# Fitting a nanobody to thioredoxin

The target is thioredoxin, a small protein that carries out thiol–disulfide exchange. The site is a helix bearing both hydrophobic and charged side chains, together with neighbouring strands and loops.

Target sequence: MVTLYTTPTCGTCKVAERRLDDAGIDFEKVDLTLNPVILEEIRERLGVAPGQKLQLPILGFEGELHTIVALRDIIRTAVG

Starting nanobody: QVQLQESGGGLVQAGGSLRLSCTTSGFTFSTSPASWFRQAPGEEREFVGAITSSGSYTDYADSVKGRFTISRDNAKNTFYLQMNSLKTEDTAVYYCAAIELKTSSRGAEYKYWGQGTQVTVSS

Computed backbone of the complex, before any changes:
């Protein structure tokens, strides 16, 4: 199962959603604008310094957090 | 086997203070963001505030900003709500909750809840 951490205005997030849908992979979305503590938790886990931009989307998969760079590998693993 | 238990509720005069505690067991608290909610009779459950797993960042509802402070002691698997300058509208059952980022079927929704502790603020 994949979790997608997004905002409503994130274009790359929409692309990631479509690729997951096209691959038939179940996922959930978390709106980070409604969850500022979750946003800051993600920053800390990924080592993103205060003031640095967090590139979205972030993906939760197999107990780990990933950036968009891992999307293809996550899809390959999840499809199986 | 997961347990969250609130304590420290009671009756207090307006303008007074209370400190609530939430003791946790059965999961890895040190890697879990945590939150306080409250619910008055006939009302929907209301977010009070939240804290990151490390304690480095907190967020509060506008209605309690400047009066309430969340902190945590990961060594004791416990987090706290310090409530100052209490008002009668703060009267509610207060619940603690914890978030599980990696396995939530509903995303960042709170997965574990305590039973609640009553806070009553008299005028």
């Amino acid at each position: 199962m994949v979790t997608l951490y997004t905002t409503p205005t994130c274009g790359t997030c929409k692309v990631a959603e479509r690729r997951l849908d096209d691959a038939g992979i179940d996922f959930e979305k978390v709106d980070l604008t409604l969850n500022p503590v979750i946003l800051e938790e993600i920053r800390e886990r990924l080592g993103v310094a205060p003031g640095q931009k967090l590139q979205l989307p972030i993906l939760g998969f197999e107990g780990e957090l990933h950036t968009i760079v891992a999307l293809r590998d996550i899809i390959r693993t999840a499809v199986g | 086997q997961v347990q969250l238990q609130e304590s420290g509720g009671g009756l207090v005069q307006a303008g007074g203070s209370l400190r609530l505690s939430c003791t946790t067991s059965g999961f890895t608290f040190s890697t879990s963001p945590a939150s306080w909610f409250r619910q008055a009779p006939g009302e929907e459950r209301e977010f009070v505030g939240a804290i990151t797993s490390s304690g480095s960042y907190t967020d509060y509802a506008d209605s309690v900003k400047g009066r309430f402070t969340i902190s945590r002691d990961n060594a004791k698997n416990t987090f706290y709500l310090q409530m100052n300058s209490l008002k009668t509208e703060d009267t509610a059952v207060y619940y603690c909750a914890a978030i599980e980022l990696k396995t939530s079927s509903r995303g960042a929704e709170y997965k574990y809840w305590g039973q609640g502790t009553q806070v009553t603020v008299s005028s």

All structures and binding effects described here are computed predictions, and none has been measured. Residues are numbered sequentially along each chain, without an antibody numbering scheme.

The target helix presents nonpolar P36, V37 and I38, then charged E40, E41, E44 and R45. Nearby strands supply T3, Y5, E28 and V30. Every mutation is in the binder, and each variant is compared with the parent, meaning the best design so far.

## CDR3 and CDR2 around the helix

Binder S104, in CDR3, has no steady contact with the target. Which better describes the S104→Y variant: a stronger binder than the parent, or a weaker one?

Prediction: Neither; it binds about equally, and the parent stays. The tyrosine grazes target I38, while binder L101 stops packing against that residue, so one contact may simply replace another.

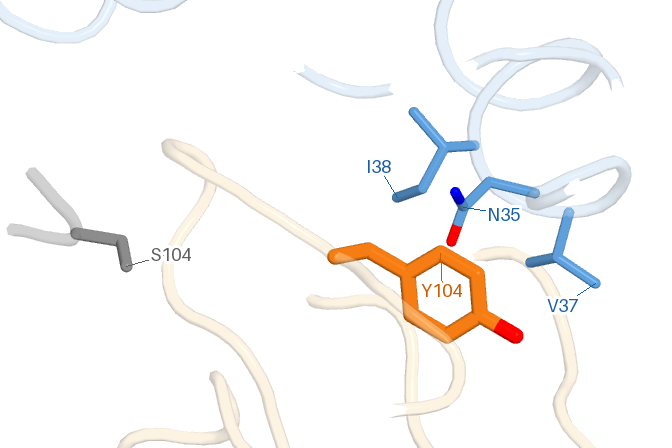
S104→Y near target N35, V37 and I38, with the old binder laid onto the new pose, the old side chain gray, the new one orange and target residues blue. Only one of the repeated predictions is pictured each time, with dashes for its possible hydrogen bonds; the discussion ignores those that don't recur across predictions.

Binder T52, in CDR2, rests against target V37 and E40. If T52→R were made, would binding suffer?

Prediction: Yes, severely. The variant has no reliable modelled pose. Arginine could in principle pair with the helix's glutamates, but it is probably too long for this position.

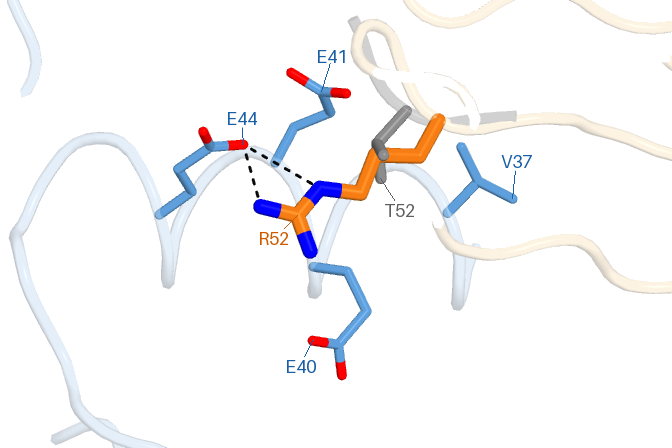
T52→R beside target V37, E40, E41 and E44.

T52→A instead shortens the side chain facing target V37 and E40. Would this variant be preferred over the parent?

Prediction: No, the parent binds better. No dependable pose emerges. Alanine lacks threonine's methyl and hydroxyl groups and may leave too little surface against the helix.

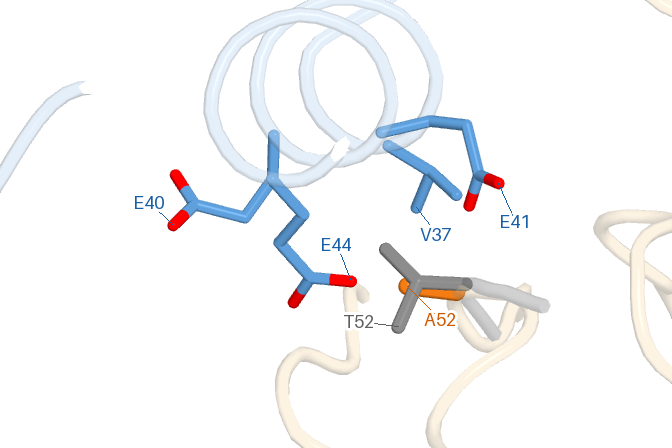
T52→A beside target V37, E40, E41 and E44.

S104→T adds a methyl group to the CDR3 serine that lacks a steady partner. Is it harmful or helpful?

Prediction: Neither, apparently. Threonine brushes target E62 and G63, and binder L101 again loses its packing with target I38. Position 104 seems to contribute little.

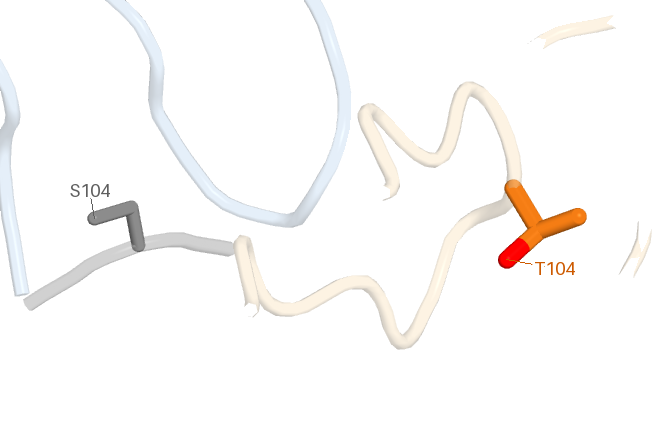
S104→T, with the old binder laid onto the new pose and no target residue close enough to draw.

Binder I99, in CDR3, lies against target I38. Is the I99→Y variant a stronger binder than the parent, or a weaker one?

Prediction: Neither. Tyrosine keeps the I38 contact and hydrogen-bonds to target Y5, but binder L101 no longer packs against I38. The gain and loss may cancel.

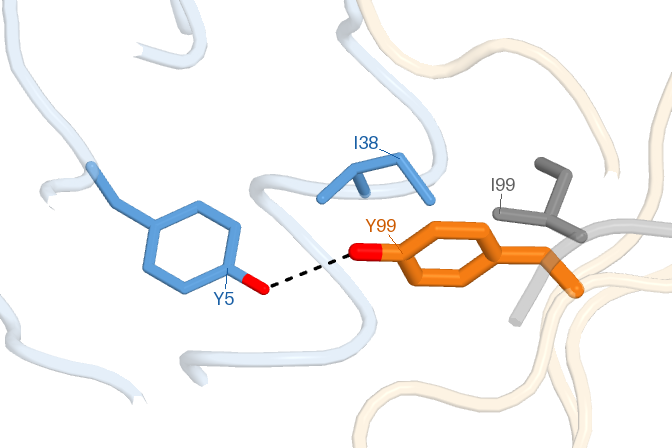
I99→Y with target Y5 and I38.

Binder A50, in CDR2, meets target V37 with its methyl group. If A50→I were made, would binding suffer?

Prediction: Yes, it would, so the starting design remains the parent. The variant cannot be placed with confidence. Isoleucine suits valine chemically, which suggests that the problem is lack of room.

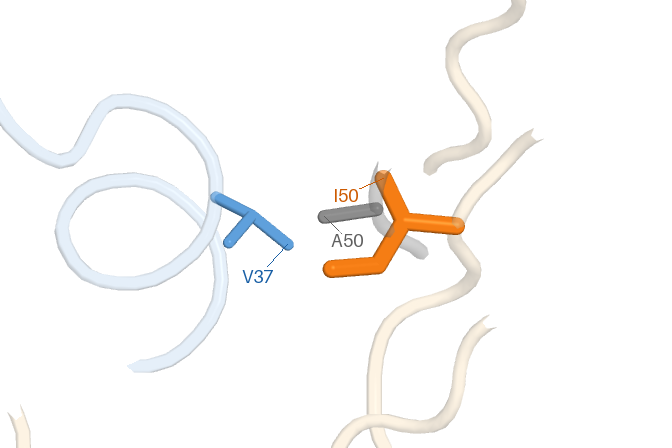
A50→I facing target V37.

## Along the CDR3 loop

Binder E100 makes no lasting target contact, and E100→D keeps its charge while removing one methylene. Would this variant be preferred over the parent?

Prediction: Yes, it binds better and becomes the parent. D100 also lacks a steady partner, and the only addition is binder E109 approaching the like-charged target E28. These contacts do not explain the gain.

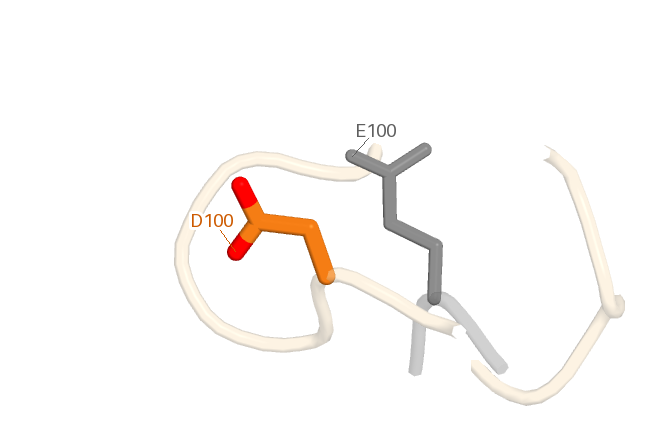
E100→D, with no target residue close enough to draw.

Binder S105 lightly touches target T3, on a strand. Is S105→P harmful or helpful?

Prediction: Neither, apparently, and serine stays. Proline packs against target M1, and a backbone hydrogen bond forms with T3. Extra contacts at this edge seem to bring little net benefit.

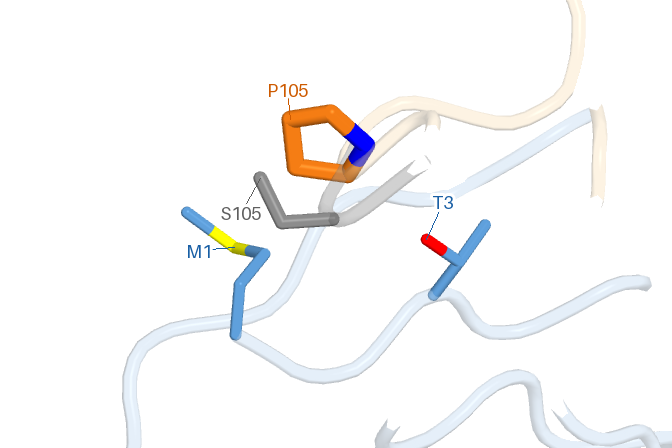
S105→P with target M1 and T3.

In this parent, binder I99 only skims target I38. Does I99→L, which moves the side chain's branch point, give a stronger binder or a weaker one?

Prediction: Neither; binding is about equal, and the mutation is not kept. Leucine touches I38 just as lightly, consistent with the unchanged outcome.

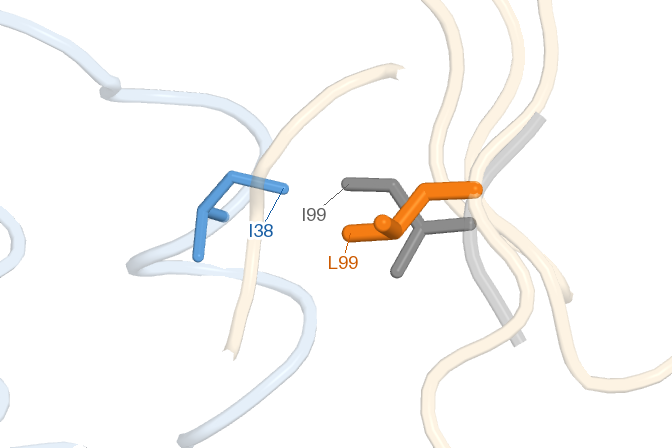
I99→L near target I38.

## CDR1 and CDR3 at target I38

Binder P33, in CDR1, sits against target I38 and E41. If P33→I were made, would binding suffer?

Prediction: No, binding would actually improve, and I33 joins D100 in the parent. Isoleucine keeps both contacts and also reaches target V37, while binder D100 gains a salt bridge to target R45. Fuller coverage of the hydrophobic patch and the new charge pair may both contribute.

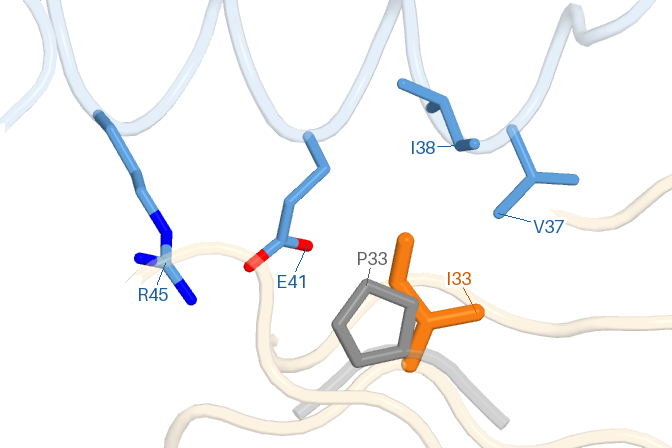
P33→I among target V37, I38, E41 and R45.

With I33 in place, binder I99 has no steady target contact. Would the I99→L variant be preferred over this parent?

Prediction: Yes, it binds better, and L99 is carried forward. Leucine now packs against target I38. The same mutation is neutral alongside binder P33, so I33 probably shifts the fit enough for leucine's shape to matter.

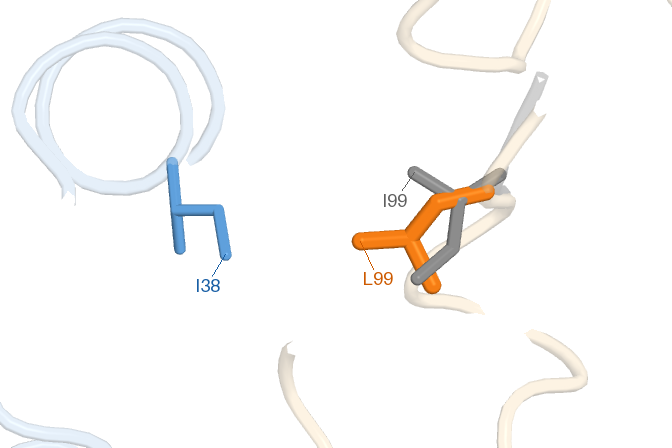
I99→L near target I38.

## CDR2 and CDR1 along the helix face

Binder S56, in CDR2, hydrogen-bonds to target E44. Is S56→H harmful or helpful?

Prediction: Neither, apparently, and the parent is unchanged. Histidine makes only glancing contact with E44, while binder S105 gains packing against target M1. The lost bond may be dispensable because binder S54 also bonds to E44 in the parent.

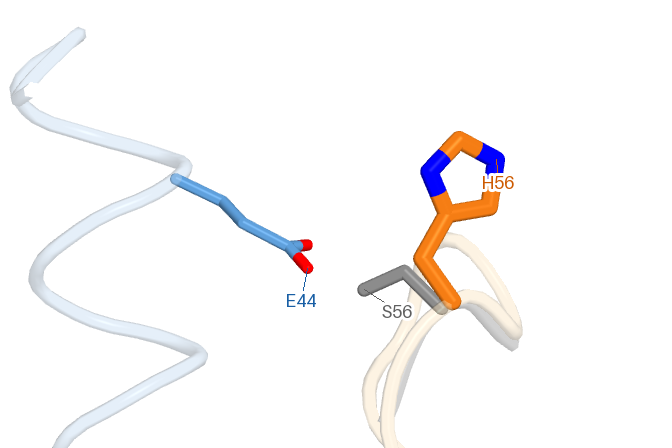
S56→H beside target E44.

Binder I51, also in CDR2, just reaches target V37. Which better describes the I51→M variant: stronger than the parent, or weaker?

Prediction: Neither; it binds comparably, and isoleucine stays. Methionine's contact with V37 is equally faint, suggesting that this side chain does little at the interface.

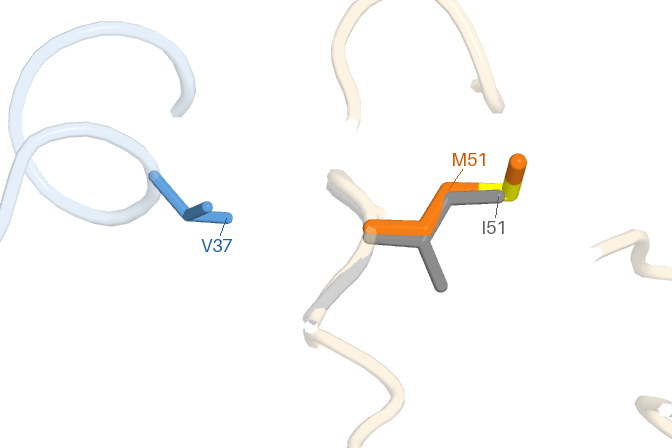
I51→M near target V37.

Binder A50 still packs against target V37. If A50→W were made, would binding suffer?

Prediction: Yes, greatly. No trustworthy pose is found. Isoleucine hurts here and the larger tryptophan hurts badly, which points to crowding, although the two variants have different parents.

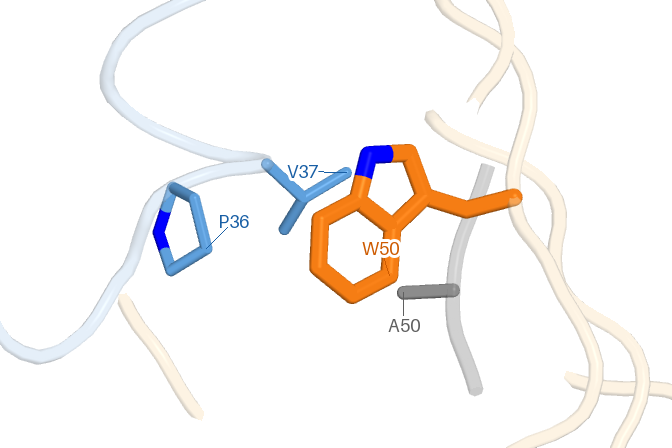
A50→W with target P36 and V37.

Binder I33 covers target V37, I38 and E41. Would the I33→H variant be preferred over the parent?

Prediction: No, the parent binds far better. Histidine retains V37 and I38 but loses E41. Binder L99 also loses its packing with target I38, and a salt bridge between binder R106 and target E28 disappears. The flat, polar ring probably fits this patch poorly and unsettles CDR3.

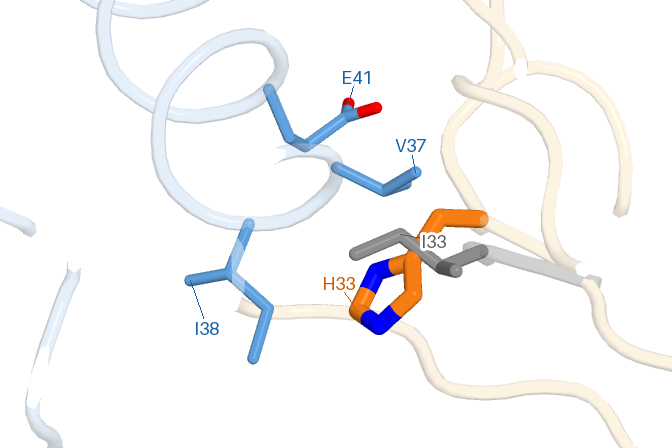
I33→H among target V37, I38 and E41.

Binder T52 now packs against target E40 alone. Is T52→Y harmful or helpful?

Prediction: Very harmful, apparently. The pose is too uncertain to assign contacts. Taken with arginine and alanine, tyrosine suggests a space suited to threonine's size, where shrinking is costly and added bulk more so.

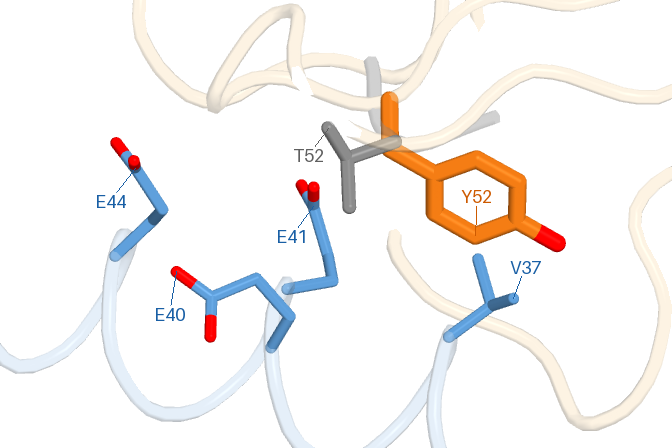
T52→Y beside target V37, E40, E41 and E44.

## The whole interface

The best design overall carries P33→I, I99→L and E100→D. It is predicted to bind far better than the starting nanobody, with moderate confidence in the modelled interface.

Final sequence: QVQLQESGGGLVQAGGSLRLSCTTSGFTFSTSIASWFRQAPGEEREFVGAITSSGSYTDYADSVKGRFTISRDNAKNTFYLQMNSLKTEDTAVYYCAALDLKTSSRGAEYKYWGQGTQVTVSS

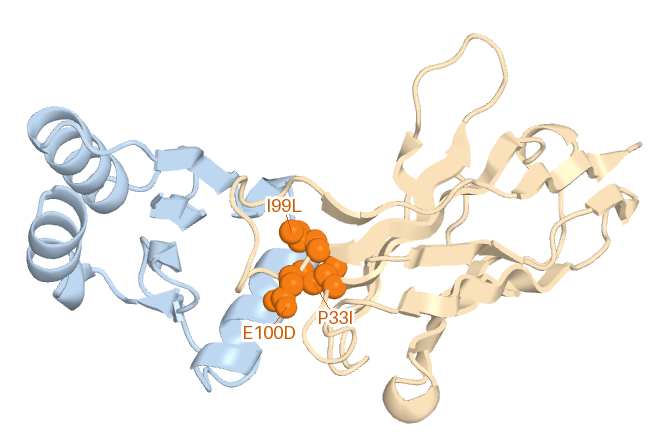
The final complex, with the target pale blue, the binder pale orange and the side chains that differ from the start as orange spheres.

The predictions favor closely fitted aliphatic side chains over target V37 and I38: isoleucine at binder position 33 and, alongside it, leucine at 99. They also favor aspartate over glutamate at binder position 100. It pairs with target R45 in the final model, although its advantage appears before that bridge does.

Where CDR2 meets the helix, the predictions favor compact residues, with alanine at 50 and threonine at 52. Around them, binder S53 hydrogen-bonds to target E41, S54 bonds to E44, and Y57 covers P36, V37 and E40. In CDR3, binder L101 rests against target I38 and E41, and R106 pairs with E28. These surrounding residues are never varied, so their roles rest on modelled contacts alone.

The mutations tried at binder positions 51, 56, 104 and 105 make little predicted difference, even when they add contacts. The changes to avoid, according to the predictions, are added bulk at 50, a much larger or a smaller side chain at 52, and histidine's polar ring at 33.